Biochemist: Which surface of the target, a FeoA domain from Clostridia, does this antibody Fv cover?

Structural biologist: A face of beta strands carrying aromatic, aliphatic and basic side chains, and the largely hydrophobic helical patch beside it. Every structure and outcome here is computed, and none is measured.

Biochemist: The target sequence is: MPLNLADINTPYHIQKICGPEDQRHYLESLGLVENAVICILSSFFGYYVIRIKESKIGISKELAKMIIVSD

The starting design is: VH: QVQLVQSGAEVKKPGASVKVSCKGSGYAGTRYDAHWVRQAPGQRLEWIGEIDTQDDETKYNQKFKGRVTLTVDISASTAYMELSSLRSEDTAVYYCARSYDEYADGALDIWGQGTLVTVSS VL: DVVMTQSPLSLPVTPGEPASISCRSSQSGPNGLIIVLLNWYLQKPGQSPQLLIYGNSYRFSGVPDRFSGSGSGTDFTLKISRVEAEDVGVYYCMQFGIDLYTFGQGTKVEIK

Computed backbone of the complex, before any changes:
């Protein structure tokens, strides 16, 4: 399911990240890779705060829809 | 209610180390990040680092990397900041603060009272 | 490193009048995918900082509705619709969401 449909404070595994190759390479440099554990910490209108590894980053709602996760 | 109570003021010589404690109440068994921020006299707030109380993962401001160590004692509900190789420009009030997951992590919603560390010869 | 720049650095105000504080980030996330997140703090004289606004525009619990935050990208604003005497102190913006945590220089608000 897209990350924007995931529950907050619940760990998920990244299945894939959609989008152009250059954007995917950038996102991989931040730790957004297949099988990485991702957790939504906070959900706001238009964006999310996520934890990926030990980093807390802000992502747009558009990016959240491009991140496909599973339990 | 959540409170953060810090250890008392310290006077140190250059080259020494200081360890400041930050005891919390009301968050035992709840995940949070403990943050440390300092403020030199008349200066801006400066972020030092954070430690995740669940897995002890740390992240440091590069300015302090190598001189600062953050630790947590979960059983005592206490976070610690140790700063070594002290210099006169390290004279500041040191605050602990926390971010709570329900408030966009990175939002520092509870602050300790501050600990004055004075470094002088 | 992300540098946060506040304007003005000193803001003398008359009680009952509006006030506005600007905060600008030196960087933004590429293509709007990674975003700057901004919090506002007030440090009253002799006190620890207190959270006012988080996530660019959300008022923290118990903060009066005369405080509002707005902005996105690299430009952010804190407004006080009618300044009260208790609002004096130094206002700090703080960013996260791209790299580490960075405070602005502070804006000293005082009654003239």
């Amino acid at each position: 399911m897209p990350l924007n449909l995931a529950d907050i404070n619940t760990p998920y595994h990244i299945q894939k990240i959609c989008g152009p190759e250059d954007q995917r390479h950038y996102l991989e440099s931040l730790g957004l890779v297949e099988n990485a554990v991702i957790c939504i910490l906070s959900s706001f209108f238009g964006y999310y705060v996520i934890r990926i590894k030990e980093s807390k980053i802000g992502i747009s709602k558009e990016l959240a829809k491009m991140i496909i996760v599973s339990d | 209610q959540v409170q953060l109570v810090q250890s008392g003021a310290e006077v140190k010589k250059p080259g020494a180390s200081v360890k400041v404690s930050c005891k919390g109440s009301g968050y035992a068994g709840t995940r949070y990040d403990a943050h440390w921020v300092r403020q030199a006299p008349g200066q801006r707030l400066e972020w030092i680092g954070e430690i995740d109380t669940q897995d002890d993962e740390t992240k440091y401001n590069q300015k302090f990397k190598g001189r600062v160590t953050l630790t947590v004692d979960i059983s005592a509900s206490t976070a610690y900041m140790e700063l070594s190789s002290l210099r006169s420009e390290d004279t500041a009030v040191y605050y602990c603060a926390r971010s709570y997951d329900e408030y966009a992590d990175g939002a520092l919603d509870i602050w300790g009272q501050g600990t004055l560390v004075t470094v002088s010869s | 490193d992300v540098v946060m720049t506040q304007s003005p650095l000193s803001l003398p105000v008359t009680p009952g009048e509006p006030a506005s504080i600007s905060c600008r980030s030196s960087q933004s996330g590429p293509n709007g995918l990674i975003i700057v997140l901004l919090n506002w703090y007030l440090q009253k004289p002799g006190q620890s900082p207190q959270l006012l606004i988080y996530g660019n525009s959300y008022r923290f619990s118990g903060v009066p509705d005369r405080f509002s935050g707005s902005g996105s990208g690299t430009d952010f604003t804190l407004k006080i619709s009618r300044v009260e005497a208790e609002d004096v102190g130094v206002y700090y913006c703080m960013q996260f969401g791209i790299d580490l945590y960075t405070f602005g220089q502070g804006t000293k608000v005082e009654i003239k």

Numbering runs sequentially along each chain. Binder residues are marked heavy or light; unmarked ones are the target's. Each design is compared with the template, the best so far.

First comes heavy E102→N + light L33→I + light I34→F. Heavy E102 grazes S42, light L33 rests on Q23 and L63 and pairs backbones with S60, and light I34 lies against Y26 and L30. Does this set favour binding or disfavour it?

Structural biologist: Disfavours it, by prediction. No reliable complex emerges. The helical patch may be particular about side-chain shape, but no single substitution can be blamed.

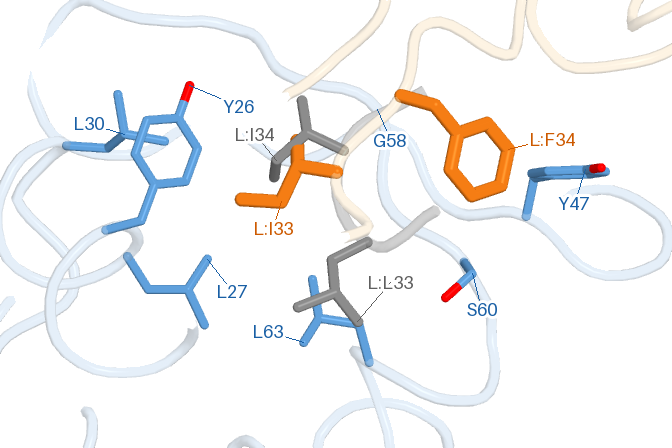
Light L33→I + light I34→F near Y26, L30 and L63, with old side chains gray, new ones orange and target residues blue. The close-ups each come from a single predicted structure, whose polar contacts are dashed; the text goes by what most predictions agree on, which may be fewer bonds.

Biochemist: Take heavy A104→Y + light G32→Q + light I35→N. Heavy A104 sits on F44, light G32 brushes S60, and light I35 covers G58 and I59, pairing backbones with G58. What's that likely to do to binding?

Structural biologist: Likely diminish it; the modelled placement becomes uncertain. A polar amide at a packed position could be costly, as could the extra bulk elsewhere.

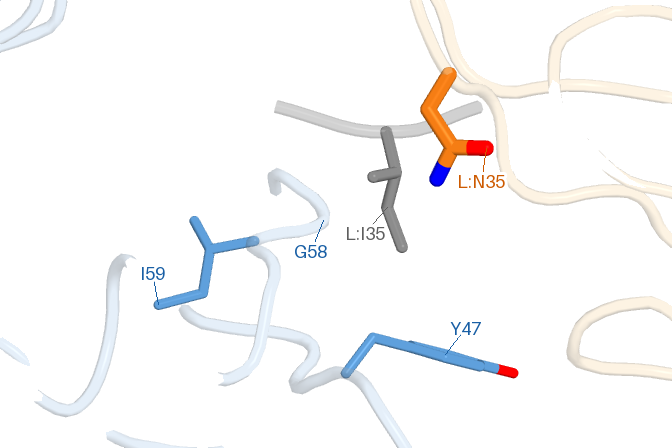
Light I35→N, laid onto the earlier design's pose, beside Y47, G58 and I59.

Biochemist: Heavy D101 only skims N9, L41 and S42, and light N56 just reaches Y47. Is binding worse or better with heavy D101→S + light N56→V?

Structural biologist: Worse, as computed, with no dependable pose. Such faint contacts don't explain why.

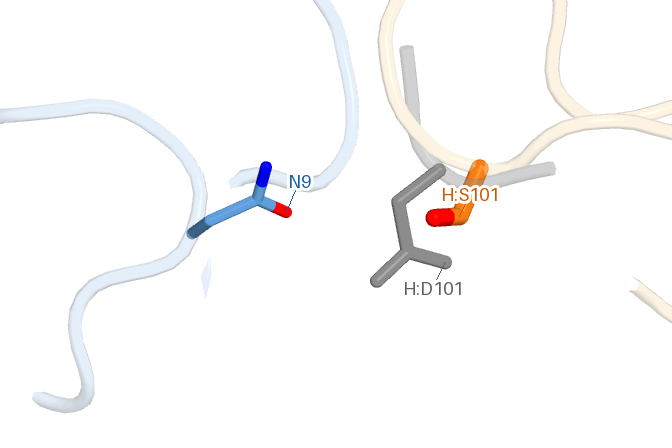
Heavy D101→S near N9.

Biochemist: Light L33→S + light L37→Y replaces the leucine on Q23 and L63 and another on Y47 and G58. Will the target be bound less tightly afterwards?

Structural biologist: Yes, less tightly in the prediction, which cannot place the binder with confidence. Serine offers little hydrophobic surface and tyrosine may crowd the strands; either could matter.

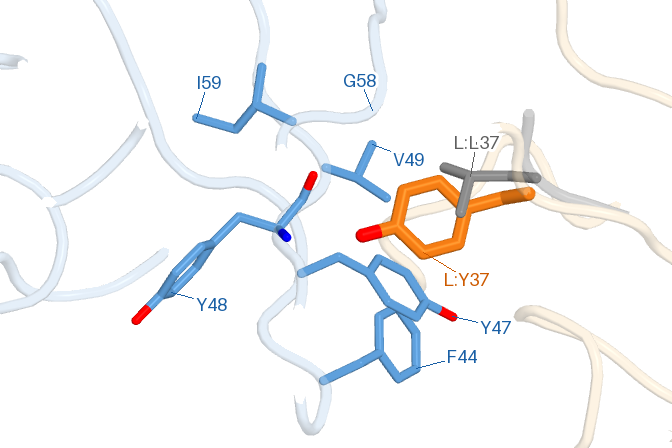
Light L37→Y, laid onto the earlier design's pose, near F44, Y47, V49 and G58.

Biochemist: In light CDR1, light I35 lies on G58 and I59, and light L37 on Y47 and G58. Does light I35→V + light L37→I favour binding or disfavour it?

Structural biologist: It is predicted to favour it, and both enter the template. The old contacts remain, while light V35 adds Y47 and S60 and light I37 adds V49. These beta-branched side chains, well suited to extended backbone, may together fit the strands more closely.

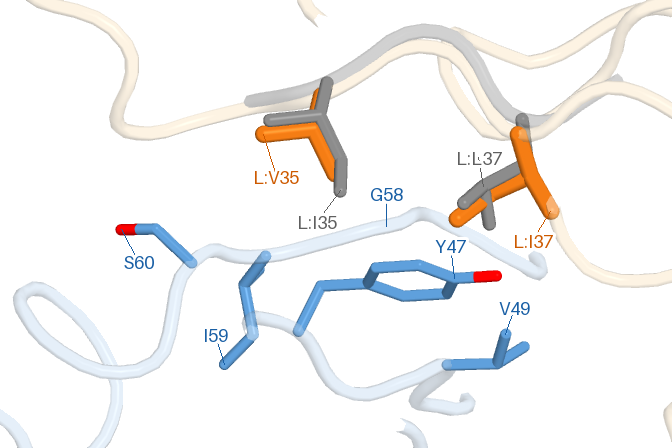
Light I35→V + light L37→I against Y47, V49, G58, I59 and S60.

Biochemist: Heavy D105 lies against L41 and K56, light V35 against Y47 and the G58 strand, and framework residue light Y54 against F44. What's heavy D105→E + light V35→E + light Y54→F likely to do?

Structural biologist: Likely diminish binding, with no convincing complex modelled. I suspect the cost of burying a charge in the valine's place, though that isn't isolated.

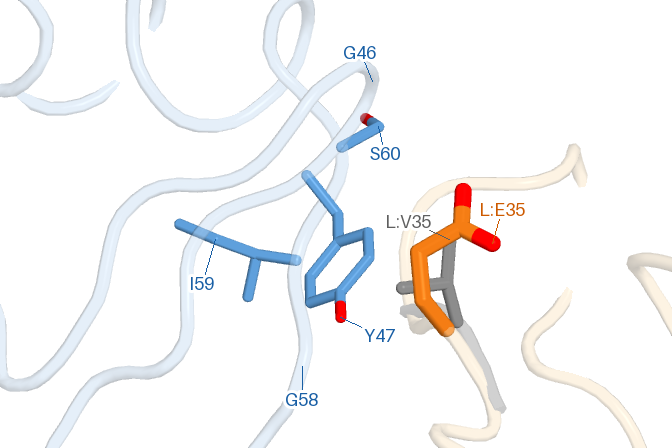
Light V35→E near Y47, G58, I59 and S60.

Biochemist: Is binding worse or better with heavy D105→P alone, replacing that aspartate on L41 and K56?

Structural biologist: Better, by prediction, so it joins the template. The proline meets L41, S42 and V49, while heavy D101 now rests on L41 and forms salt bridges with R51 and K56. A nonpolar ring probably suits this patch and may also steady heavy CDR3.

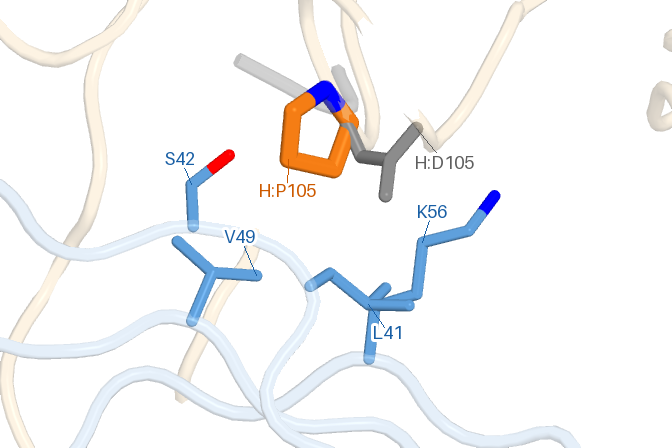
Heavy D105→P beside L41, S42, V49 and K56.

Biochemist: In light CDR3, light G97 pairs backbones with G58 and light I98 grazes L30. Will the target be bound less tightly after light G97→Q + light I98→L?

Structural biologist: Yes, less tightly, as modelled. Light L98 settles on L30 and I57, but light Q97 has no lasting contact, and heavy D33 and heavy D52 lose their salt bridges to R51. The interface seems to shift, though the mixed gains and losses reveal no clear cause.

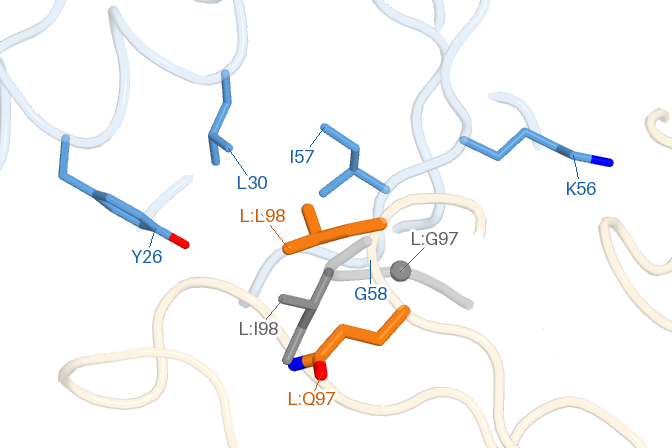
Light G97→Q + light I98→L near L30, I57 and G58.

Biochemist: Heavy K59 lies along E54 and S55, hydrogen-bonding to the latter, and light P30 sits on Y26. Does heavy K59→Y + light P30→W favour binding or disfavour it?

Structural biologist: Neither, it seems from the prediction, so the template stays. Heavy Y59 hydrogen-bonds to R51 and covers E54 through K56; light W30 spreads over D22, Q23 and Y26. Polar links lost elsewhere, including heavy S99 to K56, may offset the wider coverage.

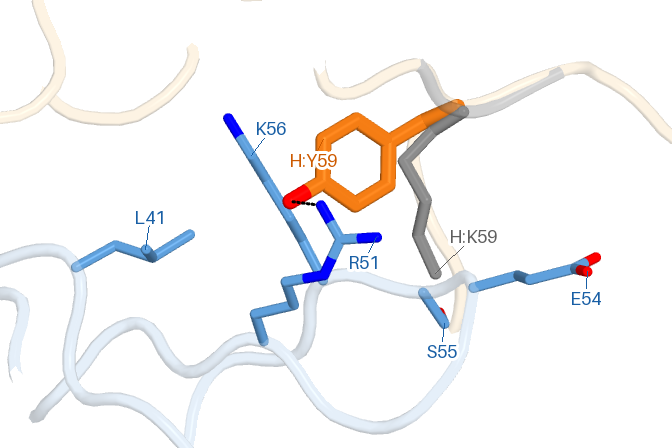
Heavy K59→Y near R51, E54, S55 and K56, with the old binder laid onto the new pose.

Biochemist: Heavy Y103 only brushes S42. What's heavy Y103→G likely to do to binding?

Structural biologist: Likely nothing, as computed, and it isn't kept. Glycine brushes S42 too, suggesting the ring contributes little. The bond from heavy S99 to K56 disappears here as well, without evident cost.

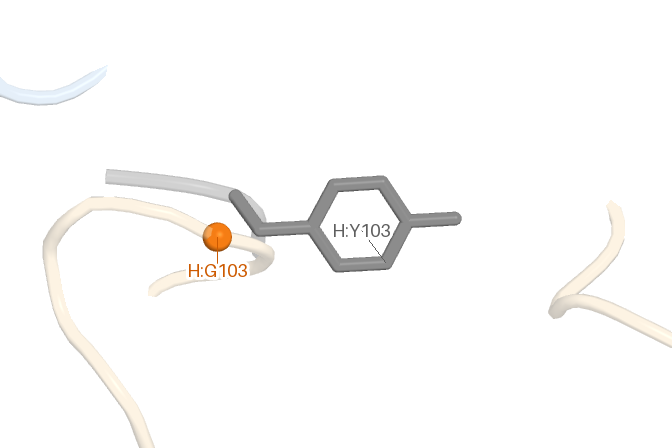
Heavy Y103→G, with no target residue close enough to draw.

Biochemist: Heavy G106 just reaches K56, as light I98 does L30. Is binding worse or better with heavy G106→T + light I98→Q?

Structural biologist: Worse, the prediction says. Heavy T106 skims V49, light Q98 skims Y26, L30 and K56, and heavy K59 lets go of S55. Glutamine may suit the greasy L30 poorly, or threonine may strain its loop.

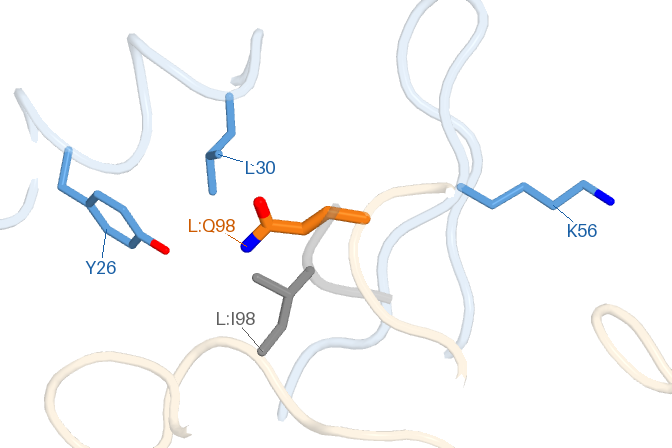
Light I98→Q near Y26, L30 and K56.

Biochemist: Consider heavy D101→V + light G55→M + light G97→H. Heavy D101 touches L41 and bridges to R51 and K56; light G55 and light G97 make backbone hydrogen bonds to Y47 and G58 respectively. Will the target be bound less tightly?

Structural biologist: No, more tightly by prediction, and this becomes the template. Light M55 keeps its bond and lies on F44 and Y47, while heavy V101 and light H97 make no persistent contact. Heavy Y103 gains a backbone hydrogen bond to S42. The loops may settle more favourably, but the credit can't be divided.

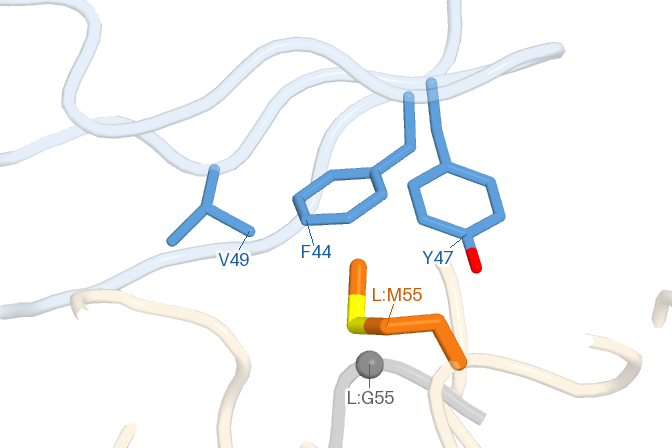
Light G55→M beside F44, Y47 and V49.

Biochemist: Heavy E102 has no stable contact now, whereas light D99 hydrogen-bonds to S55 and the K56 backbone. Does heavy E102→V + light D99→G favour binding or disfavour it?

Structural biologist: Disfavours it, as modelled. Light G99 retains only the backbone pairing with K56, so losing the aspartate's side-chain hydrogen bonds is the probable cost.

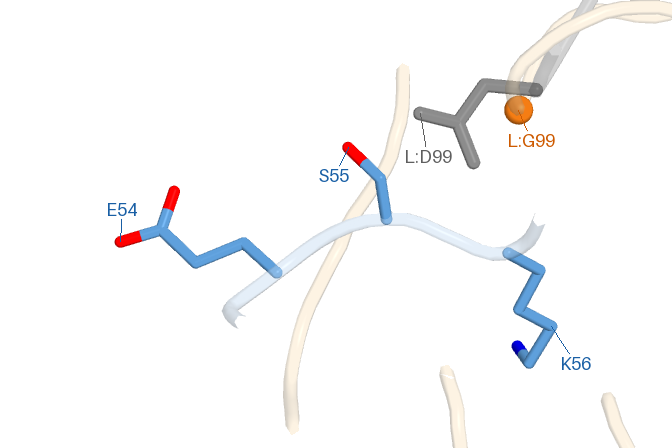
Light D99→G beside E54, S55 and K56.

Biochemist: Heavy D33 forms a salt bridge with K56, light I98 now rests on L30 and I57, and light D99 holds S55 and K56. What's heavy D33→E + light I98→Q + light D99→G likely to do?

Structural biologist: Likely diminish binding, by a large predicted margin. Heavy E33 keeps its bridge, but heavy E50 loses its own to K56. Light Q98 trades hydrophobic packing for a hydrogen bond to Y26, and light G99 keeps only the backbone pairing. Removing neighbouring anchors probably loosens light CDR3.

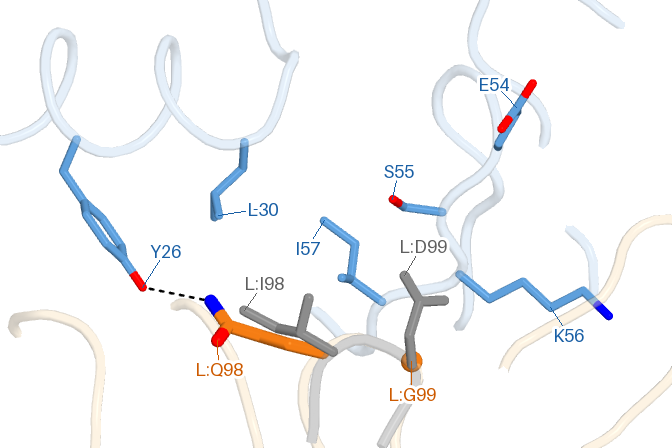
Light I98→Q + light D99→G near Y26, L30, S55, K56 and I57.

Biochemist: Heavy D33→E + light Y58→N + light I98→Q alters that same K56 partner, a tyrosine on F44, and the isoleucine on L30 and I57. Is binding worse or better?

Structural biologist: Worse, as computed. Heavy E33 bridges both R51 and K56, light N58 still meets F44, and light Q98 touches I57 and pairs backbones with K56 but leaves L30. Reduced hydrophobic cover may outweigh the new bonds, and heavy D55 also comes near the like-charged E54.

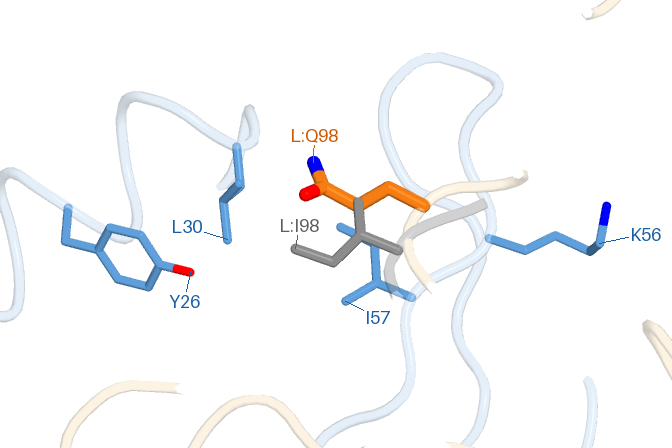
Light I98→Q near Y26, L30, K56 and I57.

Biochemist: Will the target be bound less tightly after heavy E102→V alone, where the glutamate has no regular partner?

Structural biologist: No, about equally tightly in the prediction, so the template stands. Valine finds no partner either, and light M55 loses its bond to Y47 without apparent penalty. That points to light D99→G as the harmful half of the earlier pair.

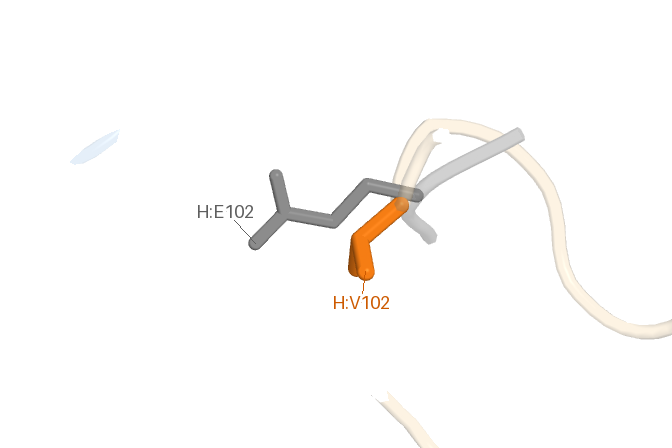
Heavy E102→V, with no target residue near enough to show.

Biochemist: Heavy V101 makes no sustained contact; light M55 lies on F44 and Y47, with a backbone bond to Y47. Does heavy V101→A + light M55→G favour binding or disfavour it?

Structural biologist: Favours it, by prediction, and both are kept. Heavy A101 also stays free, and the restored light G55 keeps just the backbone bond. The contacts don't explain the gain, but the methionine's packing appears dispensable.

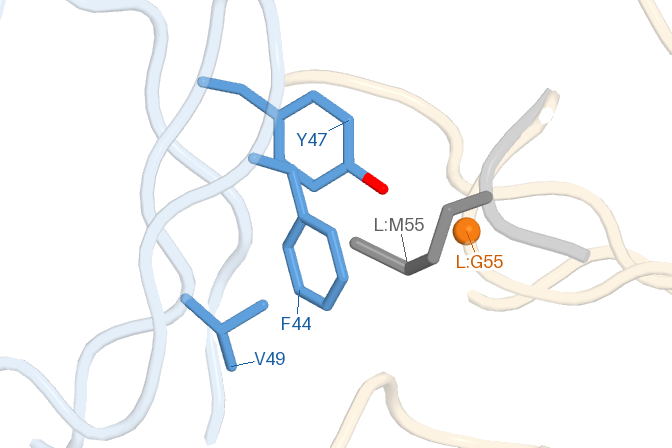
Light M55→G beside F44, Y47 and V49.

Biochemist: Which design is best overall?

Structural biologist: That one. It is predicted to be far better than the start, with a confidently modelled interface, and carries heavy D101→A + heavy D105→P + light I35→V + light L37→I + light G97→H.

Its sequence is: VH: QVQLVQSGAEVKKPGASVKVSCKGSGYAGTRYDAHWVRQAPGQRLEWIGEIDTQDDETKYNQKFKGRVTLTVDISASTAYMELSSLRSEDTAVYYCARSYAEYAPGALDIWGQGTLVTVSS VL: DVVMTQSPLSLPVTPGEPASISCRSSQSGPNGLIVVILNWYLQKPGQSPQLLIYGNSYRFSGVPDRFSGSGSGTDFTLKISRVEAEDVGVYYCMQFHIDLYTFGQGTKVEIK

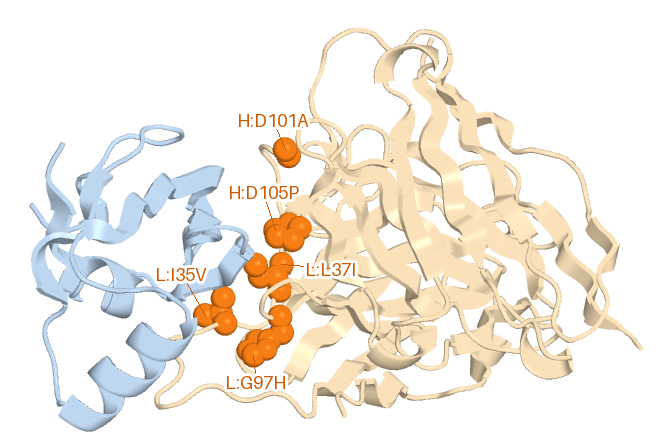
The whole final complex, with the target pale blue, the binder pale orange and side chains that differ from the start as orange spheres.

Biochemist: So what does this target want from a binder?

Structural biologist: The predictions favour aliphatic side chains supported by backbone pairing along the strand from K56 to S60. Light L33, light I34 and light I98 cover the helical patch and I57, while light V35 and light I37 sit on Y47. Aromatic light Y58 covers F44. Proline at heavy 105, against V49, is the only gain traced to a single substitution.

Among polar contacts, they favour aspartate at light 99 for S55 and the K56 backbone, and they retain the acidic heavy D33 and heavy E50 around K56's charge. Salt bridges to R51 appear optional.

They argue against glycine at light 99 and, less certainly because the substitutions come in groups, against polar replacements at light 33, 35 and 98 or bulky rings at light 34 and 37. Covering more surface does not by itself improve predicted binding.